The target was an SHSP domain-containing protein from Ignicoccus.

Target sequence: MVRVSPNGKAEPLHTVFDLPDRVEILIDLPLADEKSLTVSLYQKTLKVRAKLREKILIGGYEVEEYVKIMKIPEDVDEEYELEIVNREGPIVVIVFPKAARP

Starting binder sequence: MSEEEKEELRLKILEAYSKLIIQLASFVRELKDKKDFKGVSIDELYDLIDQMISLRRDLFKGDISIEEFFVQSAEGRNISYIMEKIIKEEEEQ

A model of the two together, with the target as the first chain:
């Protein structure tokens, strides 16, 4: 469920896929402008932001921006890769390789 | 149905559809070296993702009604069938 607040921000839907060699975080950002996408990582805290191409009403609130803040697993390499599935979605994929693979 | 109830339904539909899109995207990315899945090519699976995203966007923007959304999604009947197979396979693991 998308969470909204009166300050024009919404928390997007996401899913975490824990695979043998990596962790993939998929974030659904309907109407987001891919050029406004920012991803930052500090002390295992991931922050993803993107502006919407146009304002929309969600639950009666005007939404202009997505913001997602989350912790990442301790066992991943912080050097992540970023991929965008479908530029009109978009769906953002953040890939964290696992540091050791016996 | 009141206007508030219609909006709640629209948001629930959008949430459920977004979950399906995310699961499909993850599944197709796992198929990396394979040519197909049960007779559906990898290219066709990516086309399915594109189609679902486009339809979801139209409903999200309000460019189509809930009724129009269901009519247009019925044109992709094979889409729902494929998604059900993927979901069942994951539950059986």
């Amino acid at each position: 469920m998308v969470r909204v607040s009166p300050n024009g921000k919404a928390e997007p839907l996401h899913t975490v896929f824990d695979l043998p060699d990596r962790v993939e975080i998929l974030i659904d950002l309907p109407l987001a402008d891919e050029k406004s996408l920012t991803v930052s990582l500090y002390q295992k805290t991931l922050k993803v932001r993107a502006k919407l191409r146009e304002k929309i009403l969600i639950g009666g609130y005007e939404v202009e921006e997505y913001v997602k803040i989350m912790k990442i697993p301790e066992d991943v390499d912080e050097e992540y890769e970023l991929e965008i599935v479908n530029r009109e979605g978009p769906i953002v994929v953040i890939v964290f390789p696992k540091a050791a693979r016996p | 149905m009141s206007e508030e109830e219609k909006e709640e339904l629209r948001l629930k539909i959008l949430e459920a559809y977004s979950k399906l899109i995310i699961q499909l995207a993850s599944f197709v990315r796992e198929l990396k070296d394979k040519k197909d899945f049960k007779g559906v090519s990898i290219d066709e699976l990516y086309d399915l993702i594109d189609q679902m995203i486009s339809l979801r966007r139209d409903l999200f923007k309000g460019d189509i009604s809930i009724e129009e959304f269901f009519v247009q999604s019925a044109e992709g009947r094979n889409i729902s069938y494929i998604m059900e197979k993927i979901i069942k396979e994951e539950e059986e693991q």

None of these binders was made or assayed; all structures and effects on binding are predictions.

## Candidate 1

With Ala25Leu, Ser26Lys and Arg56Lys, the binder was predicted to bind better than the starting design. On binder helix 1, Ala25 had only grazed target Leu26, whereas leucine packed against target Leu26, Val85 and Ile91. Filling this hydrophobic patch probably helped, although no mutation was tried alone. Binder Lys26 still lay against target Phe17, and Lys56, on helix 2, kept the salt bridge to target Asp28 but left Pro30. This candidate became the baseline.

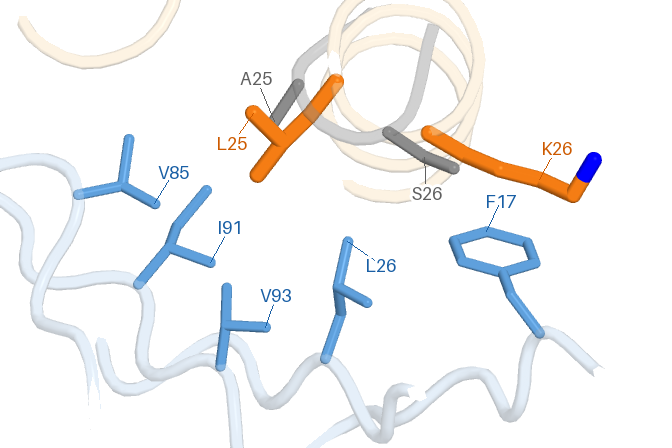
Ala25Leu and Ser26Lys, with old side chains in gray, new ones in orange, and target Phe17, Leu26, Val85 and Ile91 in blue. These views use one predicted model apiece and draw its polar contacts as dashes; the text goes by what most predictions agree on, which may be fewer bonds.

## Candidate 2

Glu7Tyr, Arg29Tyr and Asp50Glu gave a design predicted to bind far worse. It could not be placed reliably, so its contacts were unknown. In the baseline, binder Arg29 formed salt bridges with target Glu24 and Glu83, which neutral tyrosine cannot do. Binder Asp50 had hydrogen-bonded to target Asn86, while binder Glu7 was peripheral.

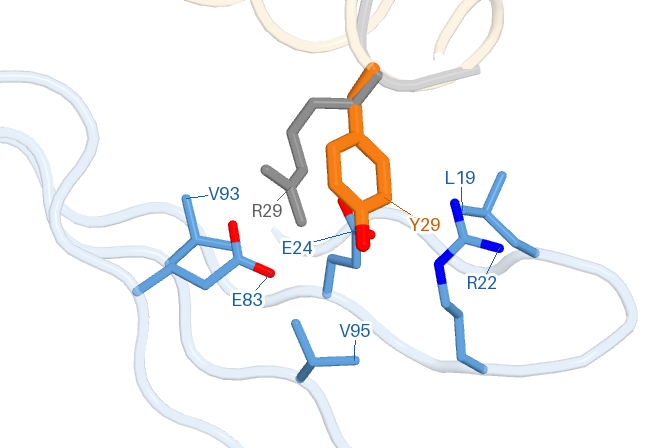
Arg29Tyr overlaid on the baseline pose, near target Arg22, Glu24 and Glu83.

## Candidate 3

The combination of Arg29Tyr, Lys32Glu, Ile53Val and Lys56Gln was predicted to bind much worse. No dependable pose emerged, plausibly because target Glu24, Glu83 and Asp28 all lost their positive partners. Valine also shortened binder residue 53, which had rested on target Asn86 and Ile91. Binder Lys32 had made no lasting contact.

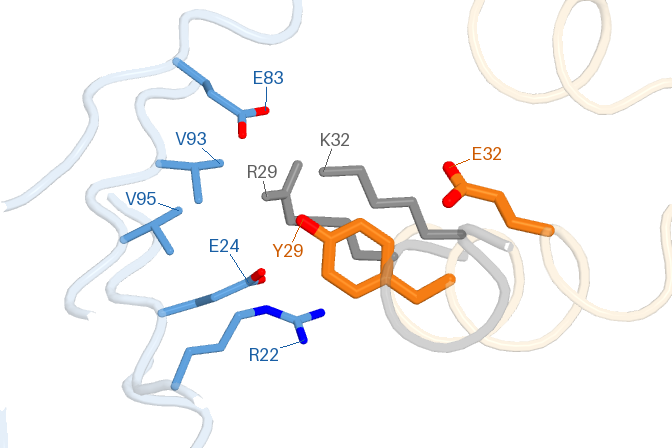
Arg29Tyr and Lys32Glu overlaid on the baseline pose, with target Arg22, Glu24 and Glu83.

## Candidate 4

A binder carrying Ser18Tyr, Ile21Phe, Ile22Phe and Lys26Leu was predicted to bind far worse. Its Tyr18 kept the hydrogen bond to target Asp28, and its Phe21 met target Ile91. Binder Phe22 added target His14 and Asp28 to that position's contacts, and binder Leu26 added target Leu19. These gains did not explain the result, though binder Leu25 lost target Ile91, suggesting that the aromatic rings crowded helix 1.

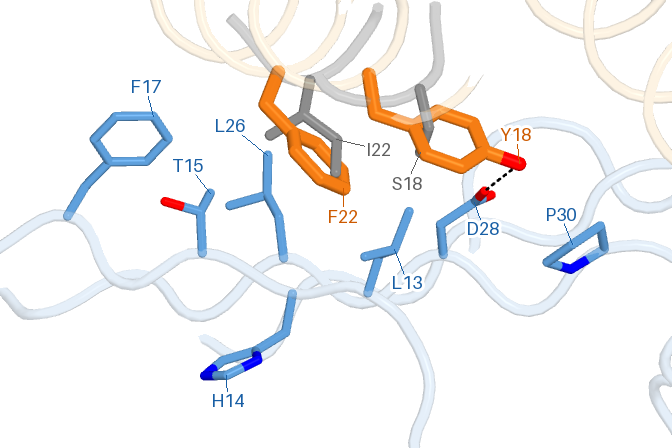
Ile22Phe and Ser18Tyr among target Leu13, His14, Phe17, Leu26 and Asp28.

## Candidate 5

Leu11Asp, Ile22Leu, Asp33Ala and Lys61Arg produced a design predicted to bind better. Where binder Leu11 had only brushed the target, aspartate hydrogen-bonded to the backbone of target Gly59. Binder Leu22, branching farther from the backbone than isoleucine, kept target Leu26 and traded Thr15 and Phe17 for Leu13, His14, Asp28 and Ile91. Binder Ala33 gained a nonpolar contact with target Leu19, and binder residue 61 stayed on target Leu31. Any of these could have contributed, and all four mutations entered the baseline.

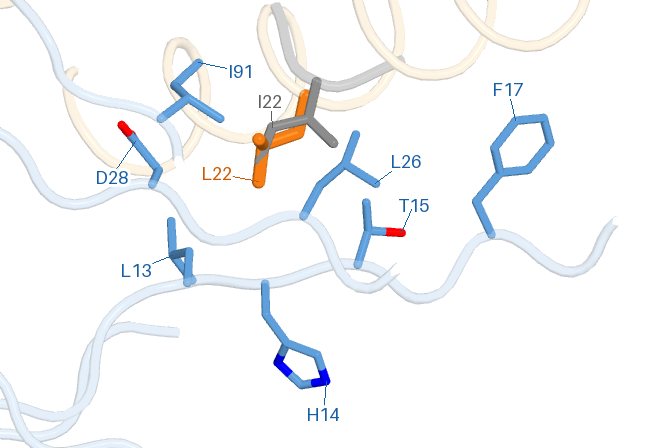
Ile22Leu with target Leu13, His14, Leu26, Asp28 and Ile91.

## Candidate 6

After Leu25Ile, Arg29Gln and Lys56Met, the binder was predicted to bind much worse than the new baseline. Its placement was uncertain. Glutamine and methionine are long but uncharged, so losing the salt bridges to target Glu24, Glu83 and Asp28 was a likely cause. Isoleucine may also have fitted the hydrophobic patch beneath binder residue 25 less well.

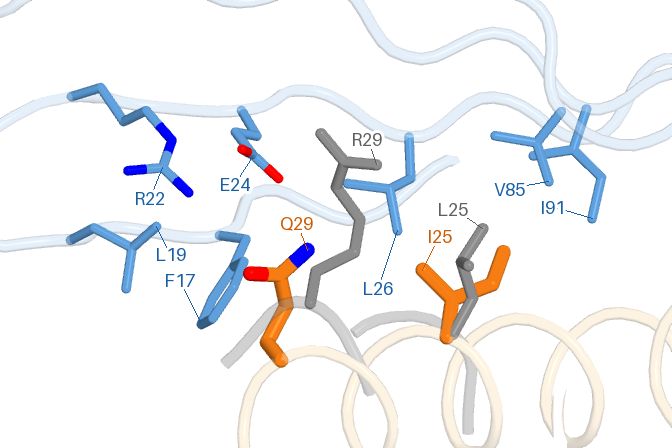
Arg29Gln and Leu25Ile superimposed on the baseline pose, beside target Glu24, Leu26, Val85 and Ile91.

## Candidate 7

The candidate with Glu15Trp, Ser18Tyr, Ile21Tyr and Lys56Gly was predicted to bind far worse. Binder Trp15 reached target Val2, Pro30 and Ile58 but gave up a hydrogen bond to the target's Met1 backbone. Target Asp28 lost its hydrogen bond from binder Ser18 and its salt bridge from Lys56, gaining a hydrogen bond from binder Tyr21 instead. The bridge between binder Arg57 and target Glu88 also disappeared. Aromatic packing apparently did not repay these losses, and glycine may have destabilized helix 2.

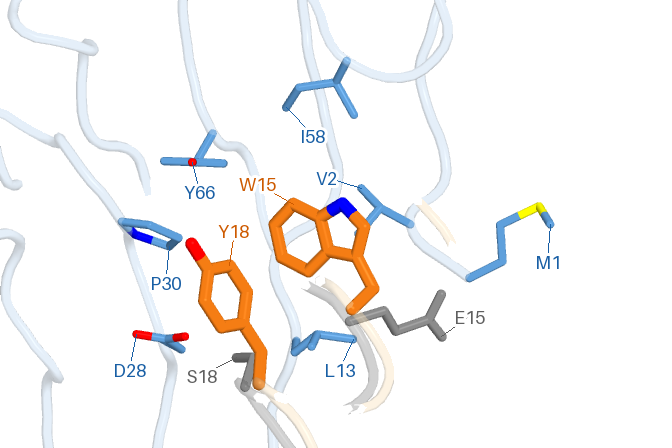
Glu15Trp and Ser18Tyr with target Met1, Val2, Leu13, Asp28, Pro30 and Ile58.

## Candidate 8

Arg29Lys, Glu30Asp, Ile53Leu and Arg57Lys yielded a binder predicted to bind worse. Its residues 29, 53 and 57 kept their partners, salt bridges included. However, the shorter binder Asp30 scarcely reached target Phe17, on which glutamate had rested, and binder Ala33 lost target Leu19. Side-chain reach and shape may therefore have mattered even with charge conserved.

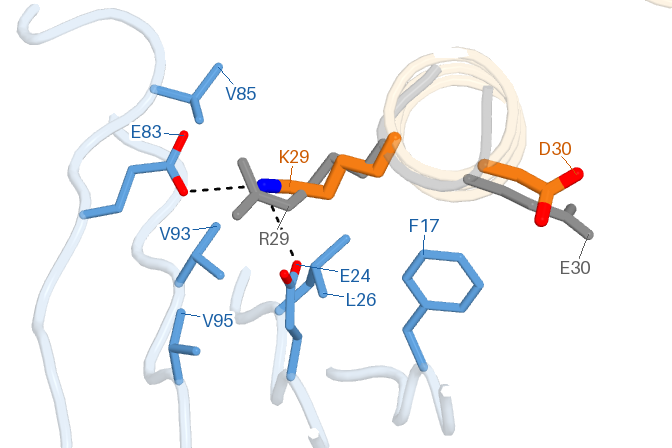
Arg29Lys and Glu30Asp near target Phe17, Glu24, Glu83 and Val93.

## Candidate 9

With Lys26Asp, Arg29Trp, Glu30Ser and Arg57Glu, the design was predicted to bind far worse. It had no trustworthy pose. The mutations removed the positive partners of target Glu24, Glu83 and Glu88 and put new acidic groups toward an acidic surface, so repulsion was plausible. They also shortened binder residues 26 and 30, which had covered target Phe17.

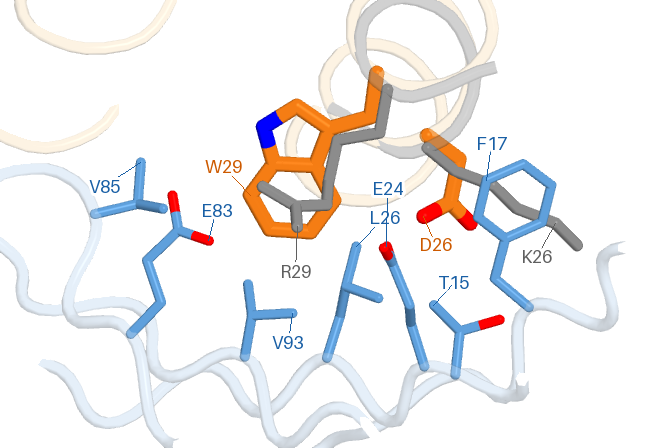
Arg29Trp and Lys26Asp overlaid on the baseline pose, with target Phe17, Glu24 and Glu83.

## Candidate 10

Combining Leu22Ile, Lys56Arg, Phe60Lys and Arg61Asn gave a candidate predicted to bind much worse. Its position on the target was unresolved. Binder Ile22 and Arg56 had both been accommodated in the starting design, which cast more suspicion on the other mutations. Lysine brought a charge where binder Phe60 had sat against the nonpolar target residues Pro30, Leu31, Ile56 and Ile58, and asparagine offered less reach toward Leu31.

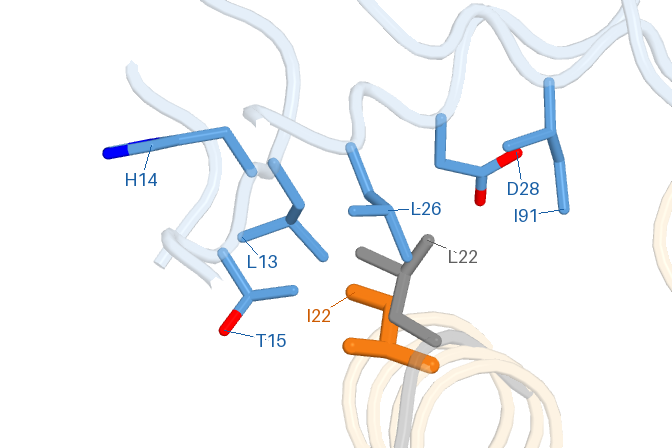
Leu22Ile superimposed on the baseline pose, among target Leu13, His14, Leu26 and Ile91.

## Candidate 11

The binder bearing Asp11Asn, Glu15Asp, Arg29Glu and Phe60Glu was predicted to bind far worse. No reliable complex was obtained. In the baseline arrangement, binder Glu29 would have faced like charges at target Glu24 and Glu83, and binder Glu60 a hydrophobic patch. Either seemed costlier than the milder changes at binder residues 11 and 15, which had hydrogen-bonded to the target backbone.

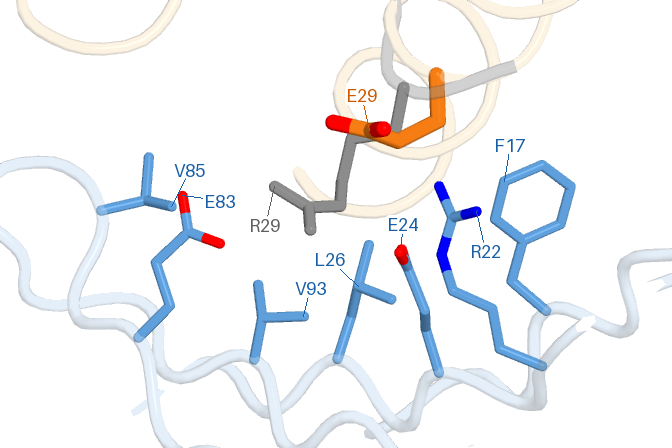
Arg29Glu overlaid on the baseline pose, near target Phe17, Glu24 and Glu83.

## Candidate 12

Asp11Glu, Arg29Trp, Ile53Gln and Lys56Asp led to a design predicted to bind much worse. Its contacts could not be assigned with confidence. Tryptophan could not replace the salt bridges of binder Arg29, and binder Asp56 probably repelled target Asp28. Glutamine also put a polar group where binder Ile53 had met target Ile91.

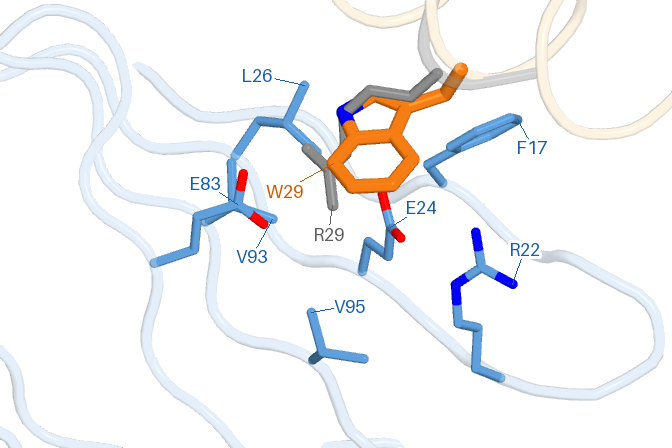
Arg29Trp placed on the baseline pose, beside target Phe17, Glu24, Glu83 and Val93.

## Candidate 13

With Lys26Val, Lys38His, Phe60Met and Ile86Val, the binder was predicted to bind better. Its Val26 kept target Phe17 and added target Leu26, a plausible fit for a compact nonpolar residue. Binder Met60 retained target Pro30 and Leu31 while giving up Ile56 and Ile58, so an aromatic ring appeared dispensable. Binder Lys56 also gained packing against target Pro30. Binder residues 38, in a loop, and 86, on helix 4, had no persistent target contact before or after. The four mutations, never separated, passed into the baseline together.

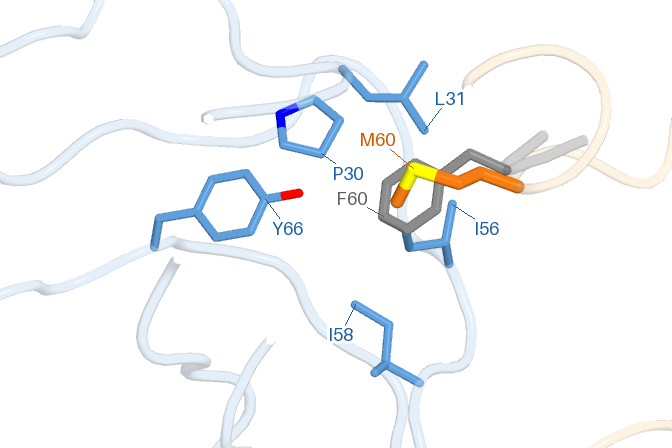
Phe60Met with target Pro30, Leu31, Ile56 and Ile58.

## Candidate 14

Adding Asp11Leu, Leu22Ile, Lys56Arg and Met60Lys to that baseline gave a design predicted to bind far worse. It lacked a credible pose. The first three mutations restored starting residues, with binder Leu11 unable to make aspartate's hydrogen bond to target Gly59. The fourth put a charge where methionine had touched target Pro30 and Leu31, a likely mismatch.

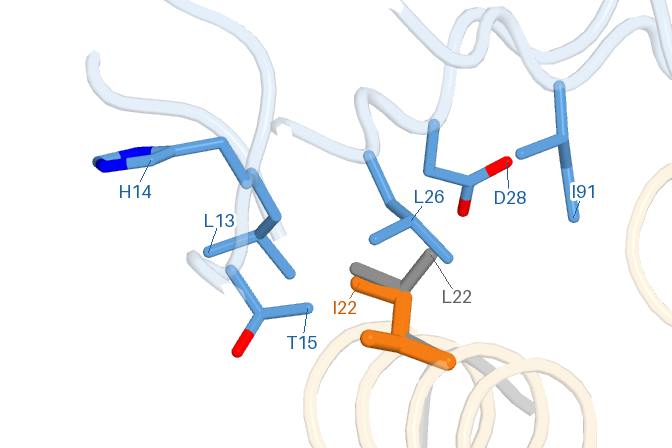
Leu22Ile overlaid on the baseline pose, with target Leu13, His14, Thr15, Asp28 and Ile91.

## Candidate 15

A candidate with Asp11Leu, Leu22Ile, Met60Lys and Arg61Asn was predicted to bind much worse. Its placement was uncertain even with binder Lys56 retained. Binder Lys60 was again a suspect, but it always appeared with Leu22Ile, so their effects could not be separated. Asparagine may also have forfeited the packing of binder Arg61 against target Leu31 and Glu54.

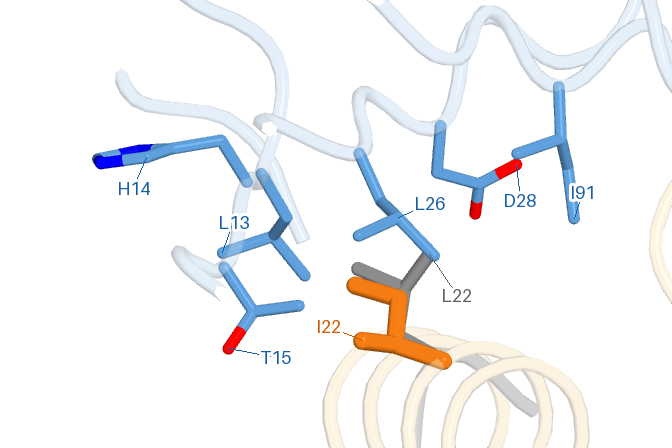
Leu22Ile superimposed on the baseline pose, near target Leu13, Thr15, Leu26 and Asp28.

## Candidate 16

Asp11Tyr, Ser18Asp and Arg29Lys made a binder that was predicted to bind far worse. Binder Ser18 had hydrogen-bonded to target Asp28, and aspartate instead set a like charge beside it, probably a major cost. Binder Tyr11 hydrogen-bonded to the target backbone at Val2 rather than Gly59. Binder Lys29 kept its salt bridges but no longer lay against target Val93, and binder Ala33 lost target Leu19.

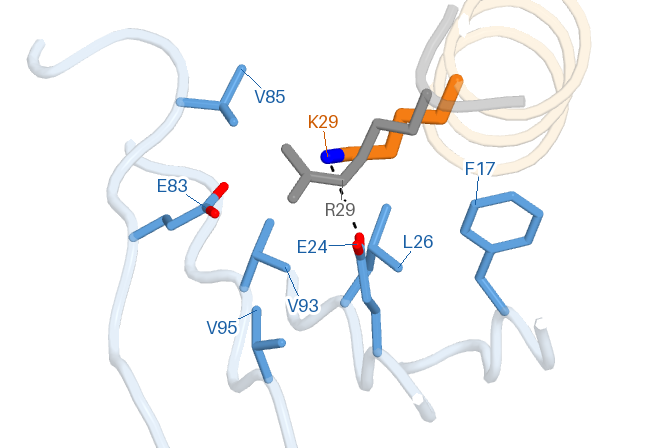
Arg29Lys among target Phe17, Glu24, Glu83 and Val93.

## Final design

Candidate 13 was the best overall and was predicted to bind far better than the starting design, with a confidently modelled interface. It carried Leu11Asp, Ile22Leu, Ala25Leu, Ser26Val, Asp33Ala, Lys38His, Arg56Lys, Phe60Met, Lys61Arg and Ile86Val.

Final binder sequence: MSEEEKEELRDKILEAYSKLILQLLVFVRELKAKKDFHGVSIDELYDLIDQMISLKRDLMRGDISIEEFFVQSAEGRNISYIMEKVIKEEEEQ

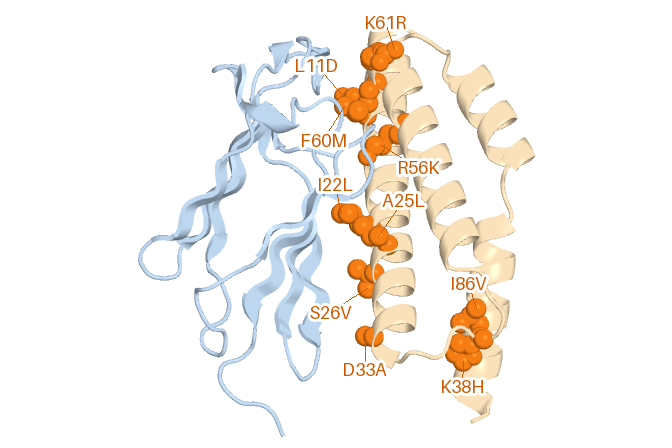
The final complex, with the target in pale blue, the binder in pale orange and side chains changed from the start as orange spheres.

## What the predictions favored

Mutations always came in groups, so preferences at single positions were inferred. The predictions favored positive side chains opposite the target's acidic strand residues: binder Arg29 for target Glu24 and Glu83, and binder Lys56 for target Asp28, which also took a hydrogen bond from the small, neutral binder Ser18. Lysine was the only replacement at binder position 29 that kept a confident pose, and both candidates carrying it still fell behind.

Around these charges, they favored nonpolar side chains of modest size. Binder Leu22, Leu25, Val26 and Ile53 covered the target surface formed by Leu13, Phe17, Leu26, Val85 and Ile91, and binder Ala33 met target Leu19. Methionine or phenylalanine at binder position 60 suited target Pro30 and Leu31, with the long binder Arg57 and Arg61 alongside. Binder Asp11 and Asp50 supplied hydrogen bonds to the target's Gly59 backbone and Asn86.

The predictions disfavored designs that removed the positive charge at binder position 29 or 56, placed an acid near target Asp28, put a charge at binder position 60, or loaded several aromatic rings onto binder positions 15, 18, 21 and 22.